# A nanobody against a YafQ family toxin

The target is a type II toxin-antitoxin system YafQ family toxin from an unclassified Bifidobacterium.

Target sequence: MYELSFSKEFLRDAKKLKKKHYDMGKLYEVFHVLERGDAETLRRKYRDHQLKGDLKAYRELHVEADWLLIYRVEENILLITLMRTGSHDQLLR

Starting nanobody, numbered sequentially rather than by an antibody scheme: QVQLVETGGGLVQPGGSLRLSCTASGFEFFIFNVTWYRQAPGKQRELVAVISYDGTKTNYTDSVRGRFTISRDNTKNMVYLQMNSLKPEDTAVYYCNVRSLGSWGQGTQVTVSS

Backbone model:
Amino acid sequence: MYELSFSKEFLRDAKKLKKKHYDMGKLYEVFHVLERGDAETLRRKYRDHQLKGDLKAYRELHVEADWLLIYRVEENILLITLMRTGSHDQLLR
Amino acid sequence: QVQLVETGGGLVQPGGSLRLSCTASGFEFFIFNVTWYRQAPGKQRELVAVISYDGTKTNYTDSVRGRFTISRDNTKNMVYLQMNSLKPEDTAVYYCNVRSLGSWGQGTQVTVSS
């Protein structure tokens, strides 16, 4: 079981998505999958992958088609830090 | 400012019931787990119950399992602790807490006495 931590940026992103009436239930489903370390579901359902280059410390998954979630894993302490979430346009700004 | 406010404590006879409430403000309550703790005089705070951010996972310390029920309402930013079959050993100040924020309220006194 992994513990989840939230960056300040993630909290701001999540607040925006809630105000835009995104389905928080889908975000919670992803939280549950991350907490249990279900790599198969992450890969198959959420298209989870490591980012490239300067961002190789991070992973990205798709909550839905244009709903990204970026995170990092510290395996030695079983900690997942959620960094950003939202559409490609929101995150590229 | 992050705030947690506990209410609903009081004096009750053994076997009685109380419902505690925790009202949260100043943060994105809907993504945080919440814990109830209690502290009896001269003792350290002990965990009572935990509820996950979406309310789907709960856990309890052994001494309250089956008697206490934790619940939450993310639309109202509230967490509740329903306490049934109260015993004198449940006498304590009860606190709600969000561990990752390090935030505590003032607590609410529960006294179980005949």

All structures and outcomes here are computed predictions, and experiments might show something different.

## CDR1 and CDR2 along the target's helices

The nanobody's Y53 lies against the target's Y28, F31, H32 and E35, hydrogen bonding to H32 and E35, while neighboring D54 touches Y28 and hydrogen bonds to H32. What happens with Y53K and D54F together? The variant ranks far lower than the reference, meaning the best design so far, here the starting nanobody. It has no reliable predicted pose. Both polar partners of H32 have changed, but this trial cannot divide the blame.

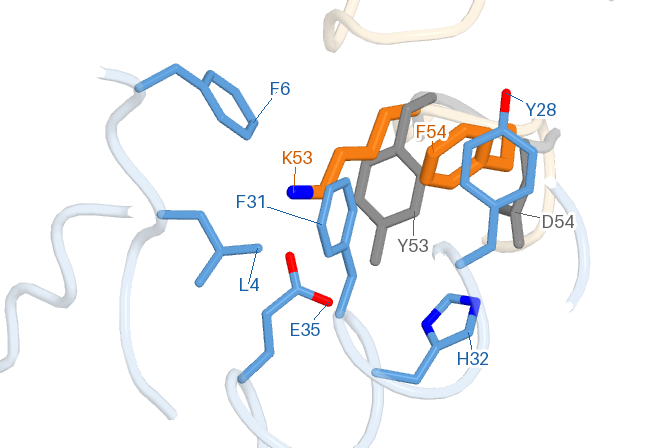
Y53K and D54F, laid onto the earlier pose near the target's Y28, F31, H32 and E35, with old side chains gray, new ones orange and target residues blue. Dashes in these pictures mark polar contacts in a single prediction; the description keeps to bonds found in a majority of the models.

In the nanobody, E28 rests against the target's K15, and T56 hydrogen bonds to the target's H32. How do E28D and T56S fare, each removing a carbon? The pair underperforms badly in silico, and its placement is uncertain. Aspartate may fall short of K15, although either substitution could be responsible.

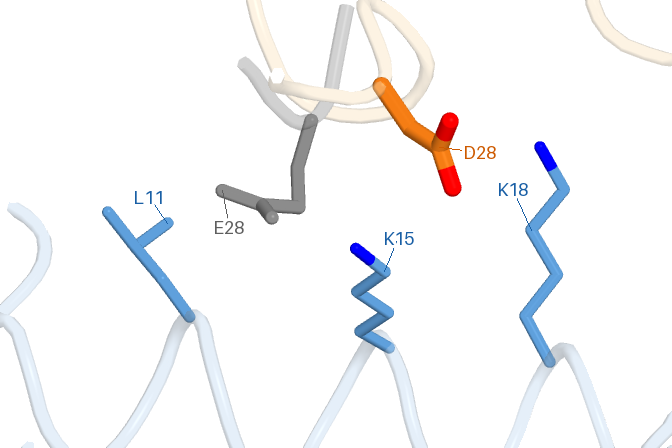
E28D beside the target's L11, K15 and K18.

## CDR3 and the target's N-terminus

The nanobody's R99 has no lasting contact with the target. Does R99K, which keeps the positive charge, make a difference? It ranks higher and becomes the reference. The lysine forms a salt bridge with the target's E3, a plausible source of the gain.

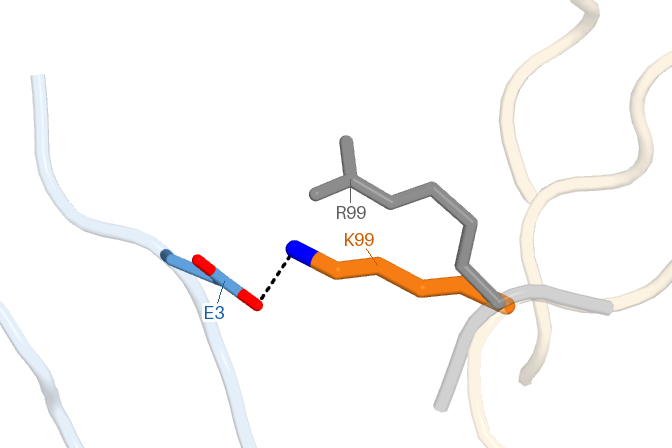
R99K with the target's E3.

## CDR2 at the target's Y28 and H32

What does D54L do to a nanobody position that touches the target's Y28 and hydrogen bonds to H32? The design drops far down the ranking, with no dependable pose. Leucine is close to aspartate in shape but can neither carry charge nor hydrogen bond through its side chain, so polarity probably matters here.

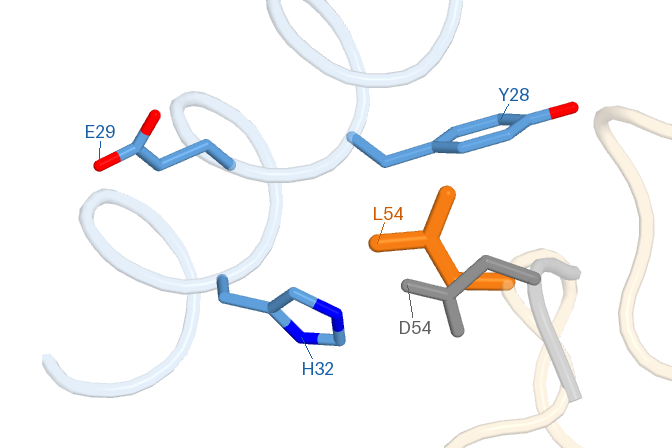
D54L, laid onto the earlier pose, with the target's Y28, E29 and H32.

The nanobody's Y53 offers a ring to the target's Y28 and F31 and hydrogen bonds to H32 and E35. How does Y53F, which removes only the hydroxyl, compare? It underperforms the reference by a wide margin in silico and cannot be placed with confidence. The hydroxyl's hydrogen bonding appears essential to this predicted interface.

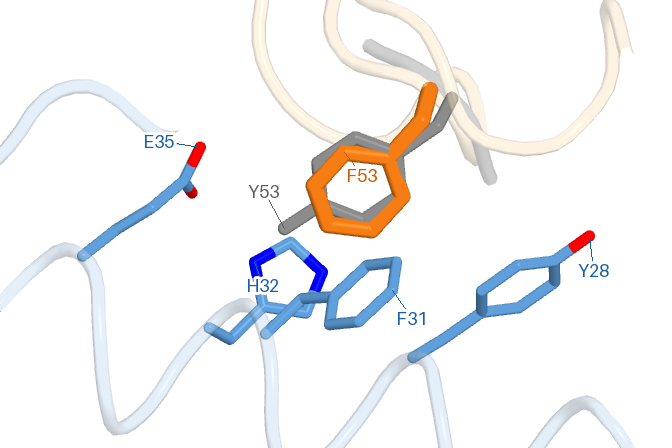
Y53F among the target's Y28, F31, H32 and E35.

## The hydrophobic patch and the CDR2 site

In CDR1, the nanobody's I31 nestles against the target's F6, F10, L11 and F31. What follows when I31L moves the branch in its side chain? This design outperforms the reference in silico and replaces it, keeping R99K. Leucine retains contact with F6 and F31 only, and the salt bridge from K99 to the target's E3 disappears. The contacts do not explain the gain, though leucine's shape may sit more comfortably.

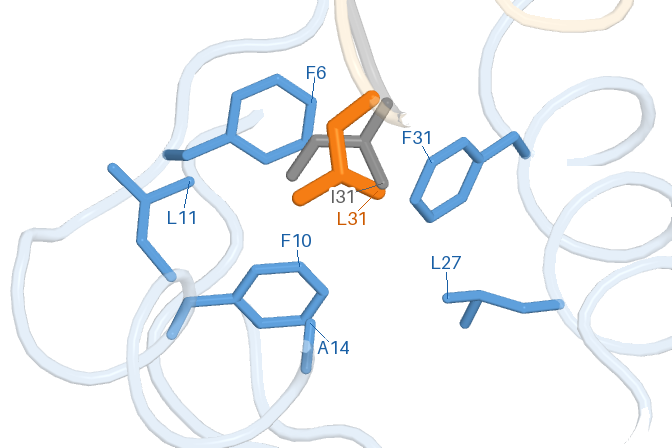
I31L with the target's F6, F10, L11, A14, L27 and F31.

Y53T gives the nanobody a hydroxyl on a short side chain where tyrosine spanned the target's Y28, F31, H32 and E35. How does it rank? Far lower, and no convincing pose emerges. A hydroxyl this close to the backbone presumably cannot reach the same partners, and the ring's surface is gone.

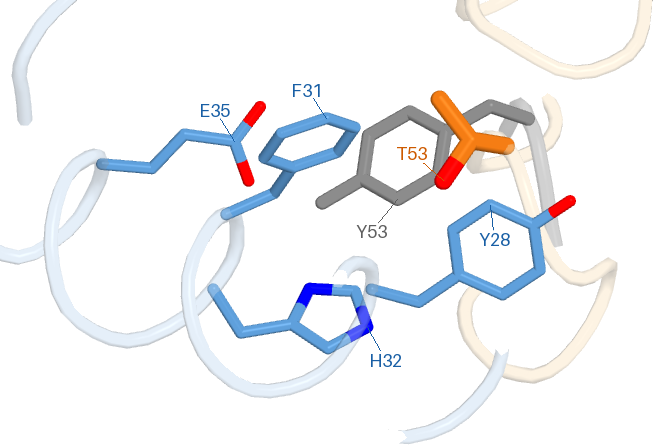
Y53T near the target's Y28, F31, H32 and E35.

The nanobody's F32 covers the target's F6 and L11. What is the effect of F32S? The variant underperforms heavily in silico. Serine makes no consistent contact, and although K99 regains its salt bridge with the target's E3, that does not compensate. A small polar residue likely leaves this hydrophobic surface uncovered.

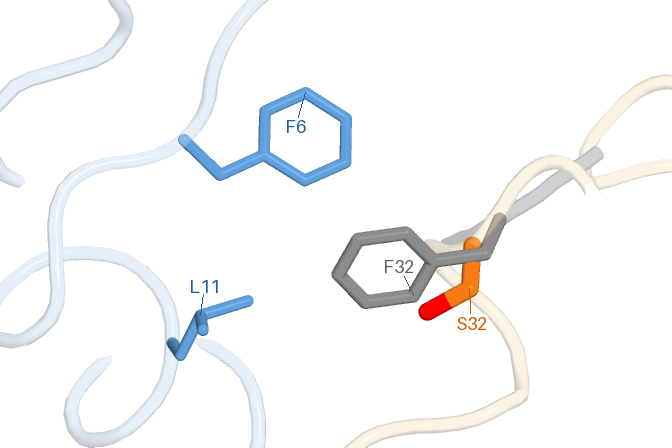
F32S opposite the target's F6 and L11.

In the current reference, the nanobody's T56 only grazes the target's H32. What does T56S do alone? The ranking is essentially unchanged, and the reference stays. Serine brushes H32 just as lightly, so the methyl group seems dispensable. This points toward E28D as the trouble in the earlier pair, though that trial used a different reference.

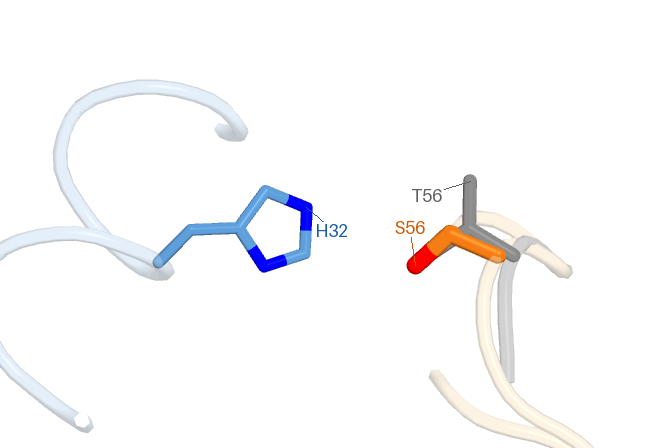
T56S next to the target's H32.

How does the nanobody respond to Y53V, a compact hydrophobic residue in place of the tyrosine that meets the target's Y28, F31, H32 and E35? It ranks far below the reference and lacks a trustworthy pose. Valine supplies neither the reach nor the hydrogen bonding that this site seems to need.

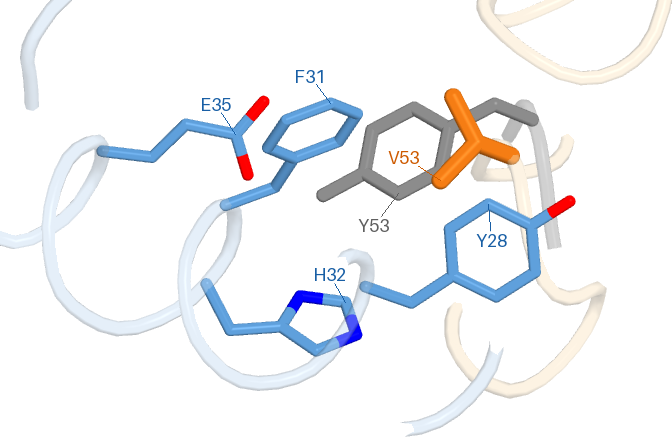
Y53V with the target's Y28, F31, H32 and E35.

## Charged and polar contacts around the patch

The nanobody's E28 lies along the target's K15. What happens when E28H swaps the acid for a mostly neutral ring? In silico it underperforms severely, leaving the pose unresolved. A long, flexible acid may suit this lysine best, combining opposite charge with enough reach. That would also fit the result with aspartate.

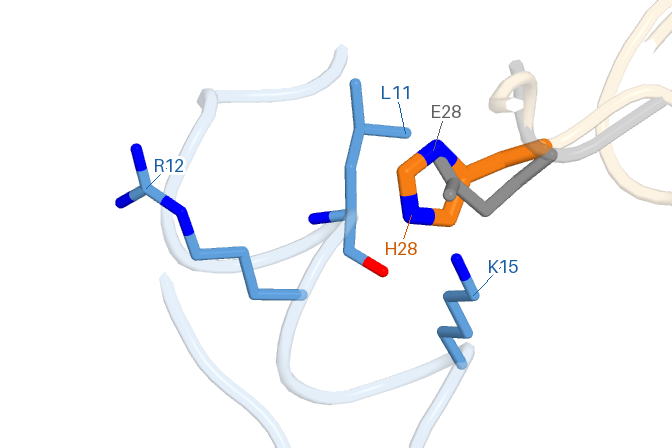
E28H near the target's L11, R12 and K15.

In CDR2, the nanobody's S52 has no persistent target contact, and K57, which began with a salt bridge to the target's E35, now just skims M1 and H32. Where do S52N and K57R leave the design? It ranks higher, and both substitutions join the reference. N52 lightly touches H32, while R57 forms a salt bridge with E35. Arginine's broad charged group may hold that acid more steadily, but neither substitution is tested alone.

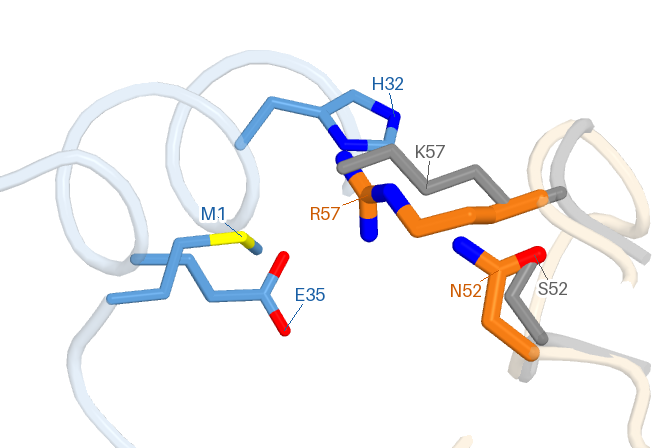
K57R and S52N with the target's M1, H32 and E35.

The nanobody's F30 sits against the target's A14, K18 and M24, with a backbone hydrogen bond to Y28, and R57 pairs with the target's E35. What comes of F30Q with R57A? The combination ranks much lower. Q30 keeps the backbone bond and both touches and hydrogen bonds to K18, but it loses A14 and M24. A57 holds no contact. The cost could come from the lost hydrophobic packing, the lost salt bridge, or both.

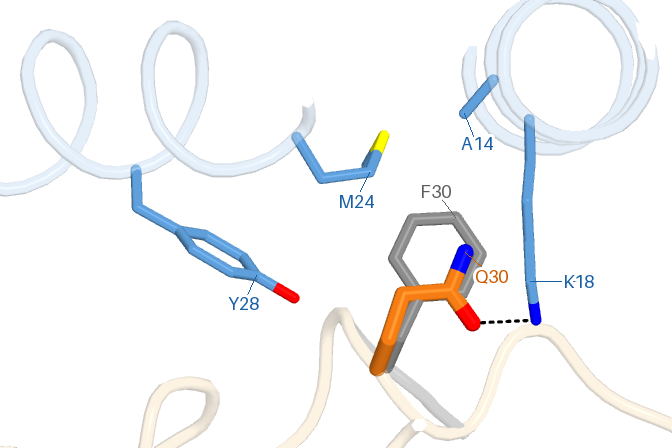
F30Q with the target's A14, K18, M24 and Y28.

## Side-chain shape around the target's F6 and F31

The nanobody's L31 contacts the target's F6 and F31. How does L31F fare, bringing a ring to these aromatic neighbors? It falls far below the reference in rank, without a credible pose. Since isoleucine and leucine both fit, the likely problem is that phenylalanine is too bulky or rigid for the space.

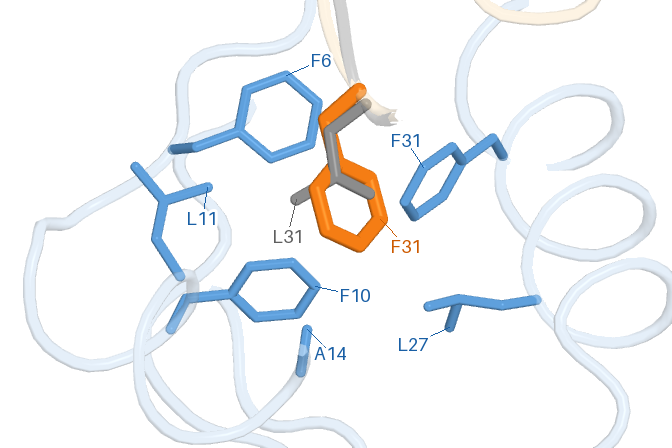
L31F among the target's F6, F10, L11, A14, L27 and F31.

The nanobody's Y53 still contacts the target's Y28, F31, H32 and the acidic E35. What does Y53K do with D54 left in place? It underperforms sharply in silico, and the prediction settles on no firm pose. Lysine could in principle pair with E35, but a flexible chain apparently cannot stand in for a flat ring and its hydroxyl.

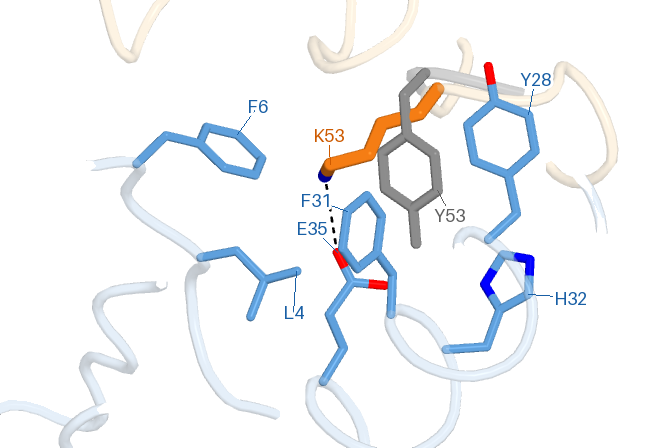
Y53K with the target's L4, F6, Y28, F31, H32 and E35.

Y53N puts an amide where the nanobody's tyrosine hydrogen bonds to the target's H32 and E35. How does that compare? The variant ranks far lower, its position on the target unclear. Asparagine can donate and accept hydrogen bonds, but it is probably too short and offers little surface to the target's Y28 and F31.

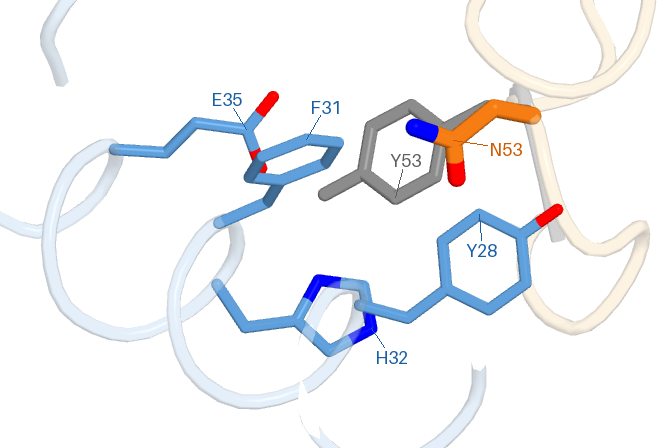
Y53N beside the target's Y28, F31, H32 and E35.

What if E28D shortens the nanobody's acid at the target's K15, while Y53R replaces the tyrosine at the target's Y28, F31, H32 and E35? Together they underperform greatly in silico and yield no secure pose. Other substitutions at each position have been costly alone, so this result says little about arginine itself.

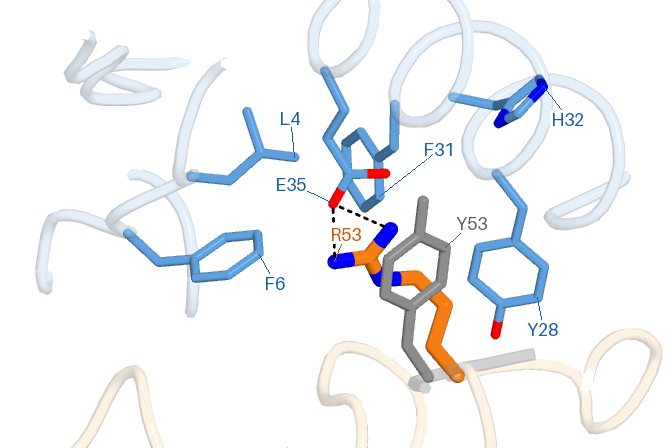
Y53R with the target's L4, F6, Y28, F31, H32 and E35.

The nanobody's Y53 and R57 both engage the target's E35, by hydrogen bond and salt bridge respectively. How do Y53T and R57E fare together? Their ranking is far lower, with the pose again in doubt. Glutamate would be expected to repel E35, but Y53T alone already causes a large drop, so the effect of reversing the charge cannot be separated.

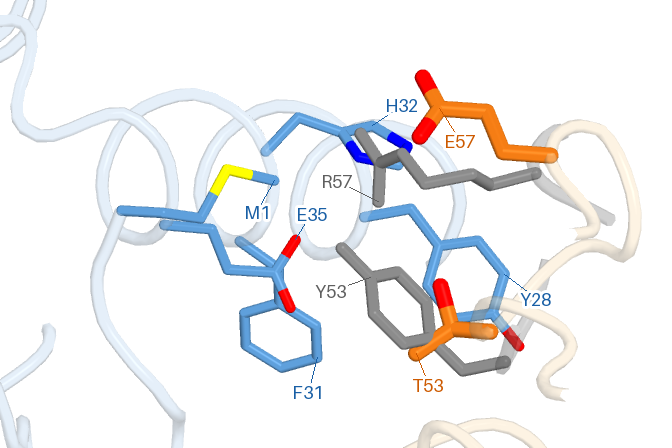
Y53T and R57E near the target's M1, Y28, F31, H32 and E35.

In CDR1, the nanobody's F32 lies over the target's F6 and L11, while V34 makes no regular target contact. What do F32Y and V34M change? The design ranks about level with the reference, and neither substitution is kept. Y32 covers the same residues, and M34 likewise has no stable contact. Alongside F32S, this suggests that the ring matters and an added hydroxyl is tolerated.

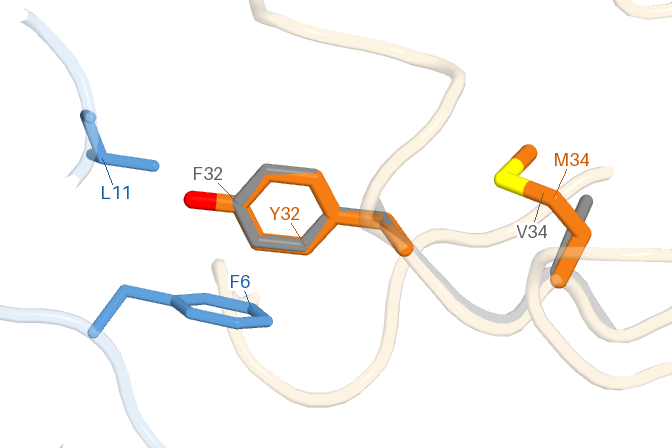
F32Y and V34M with the target's F6 and L11.

## What this target wants from a binder

The best design carries I31L, S52N, K57R and R99K. It ranks far higher than the starting nanobody, and its interface is predicted with confidence.

Final sequence: QVQLVETGGGLVQPGGSLRLSCTASGFEFFLFNVTWYRQAPGKQRELVAVINYDGTRTNYTDSVRGRFTISRDNTKNMVYLQMNSLKPEDTAVYYCNVKSLGSWGQGTQVTVSS

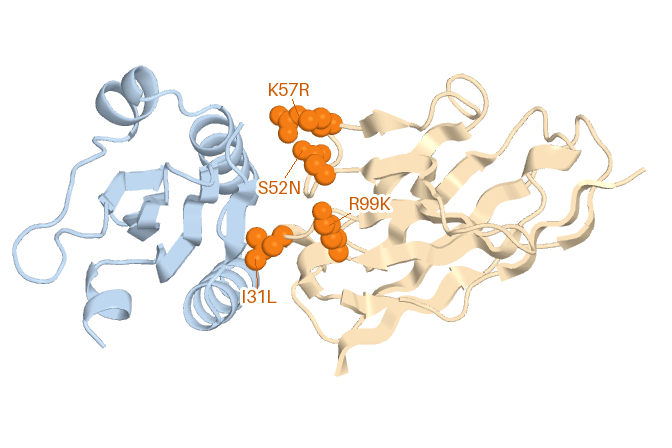
The whole final complex, with the target pale blue, the nanobody pale orange and side chains that differ from the start as orange spheres.

The predictions favor a hydrophobic CDR1 against the target's nonpolar patch. Nanobody position 31 does best with leucine against the target's F6 and F31, and position 32 with an aromatic ring over F6 and L11. The nanobody's F30 covers the target's A14, K18 and M24, though its importance is not tested alone. Beside it, glutamate is the preferred residue at position 28, facing the target's K15.

In CDR2, the predictions strongly favor tyrosine at 53, with both ring and hydroxyl, to meet the target's Y28, F31, H32 and E35. They also favor D54 for its hydrogen bond to the target's H32, and R57, introduced with N52, opposite the target's E35. Position 56 accepts threonine or serine. The unchanged framework residue N74 hydrogen bonds to the target's Y28 in the final model. Lysine is preferred to arginine at nanobody position 99, although its salt bridge is absent from that model.

For predicted binding, the things to avoid in the nanobody are any of the tested replacements for Y53, leucine at 54, histidine and probably aspartate at 28, phenylalanine at 31, serine at 32, and giving up F30 and R57 together.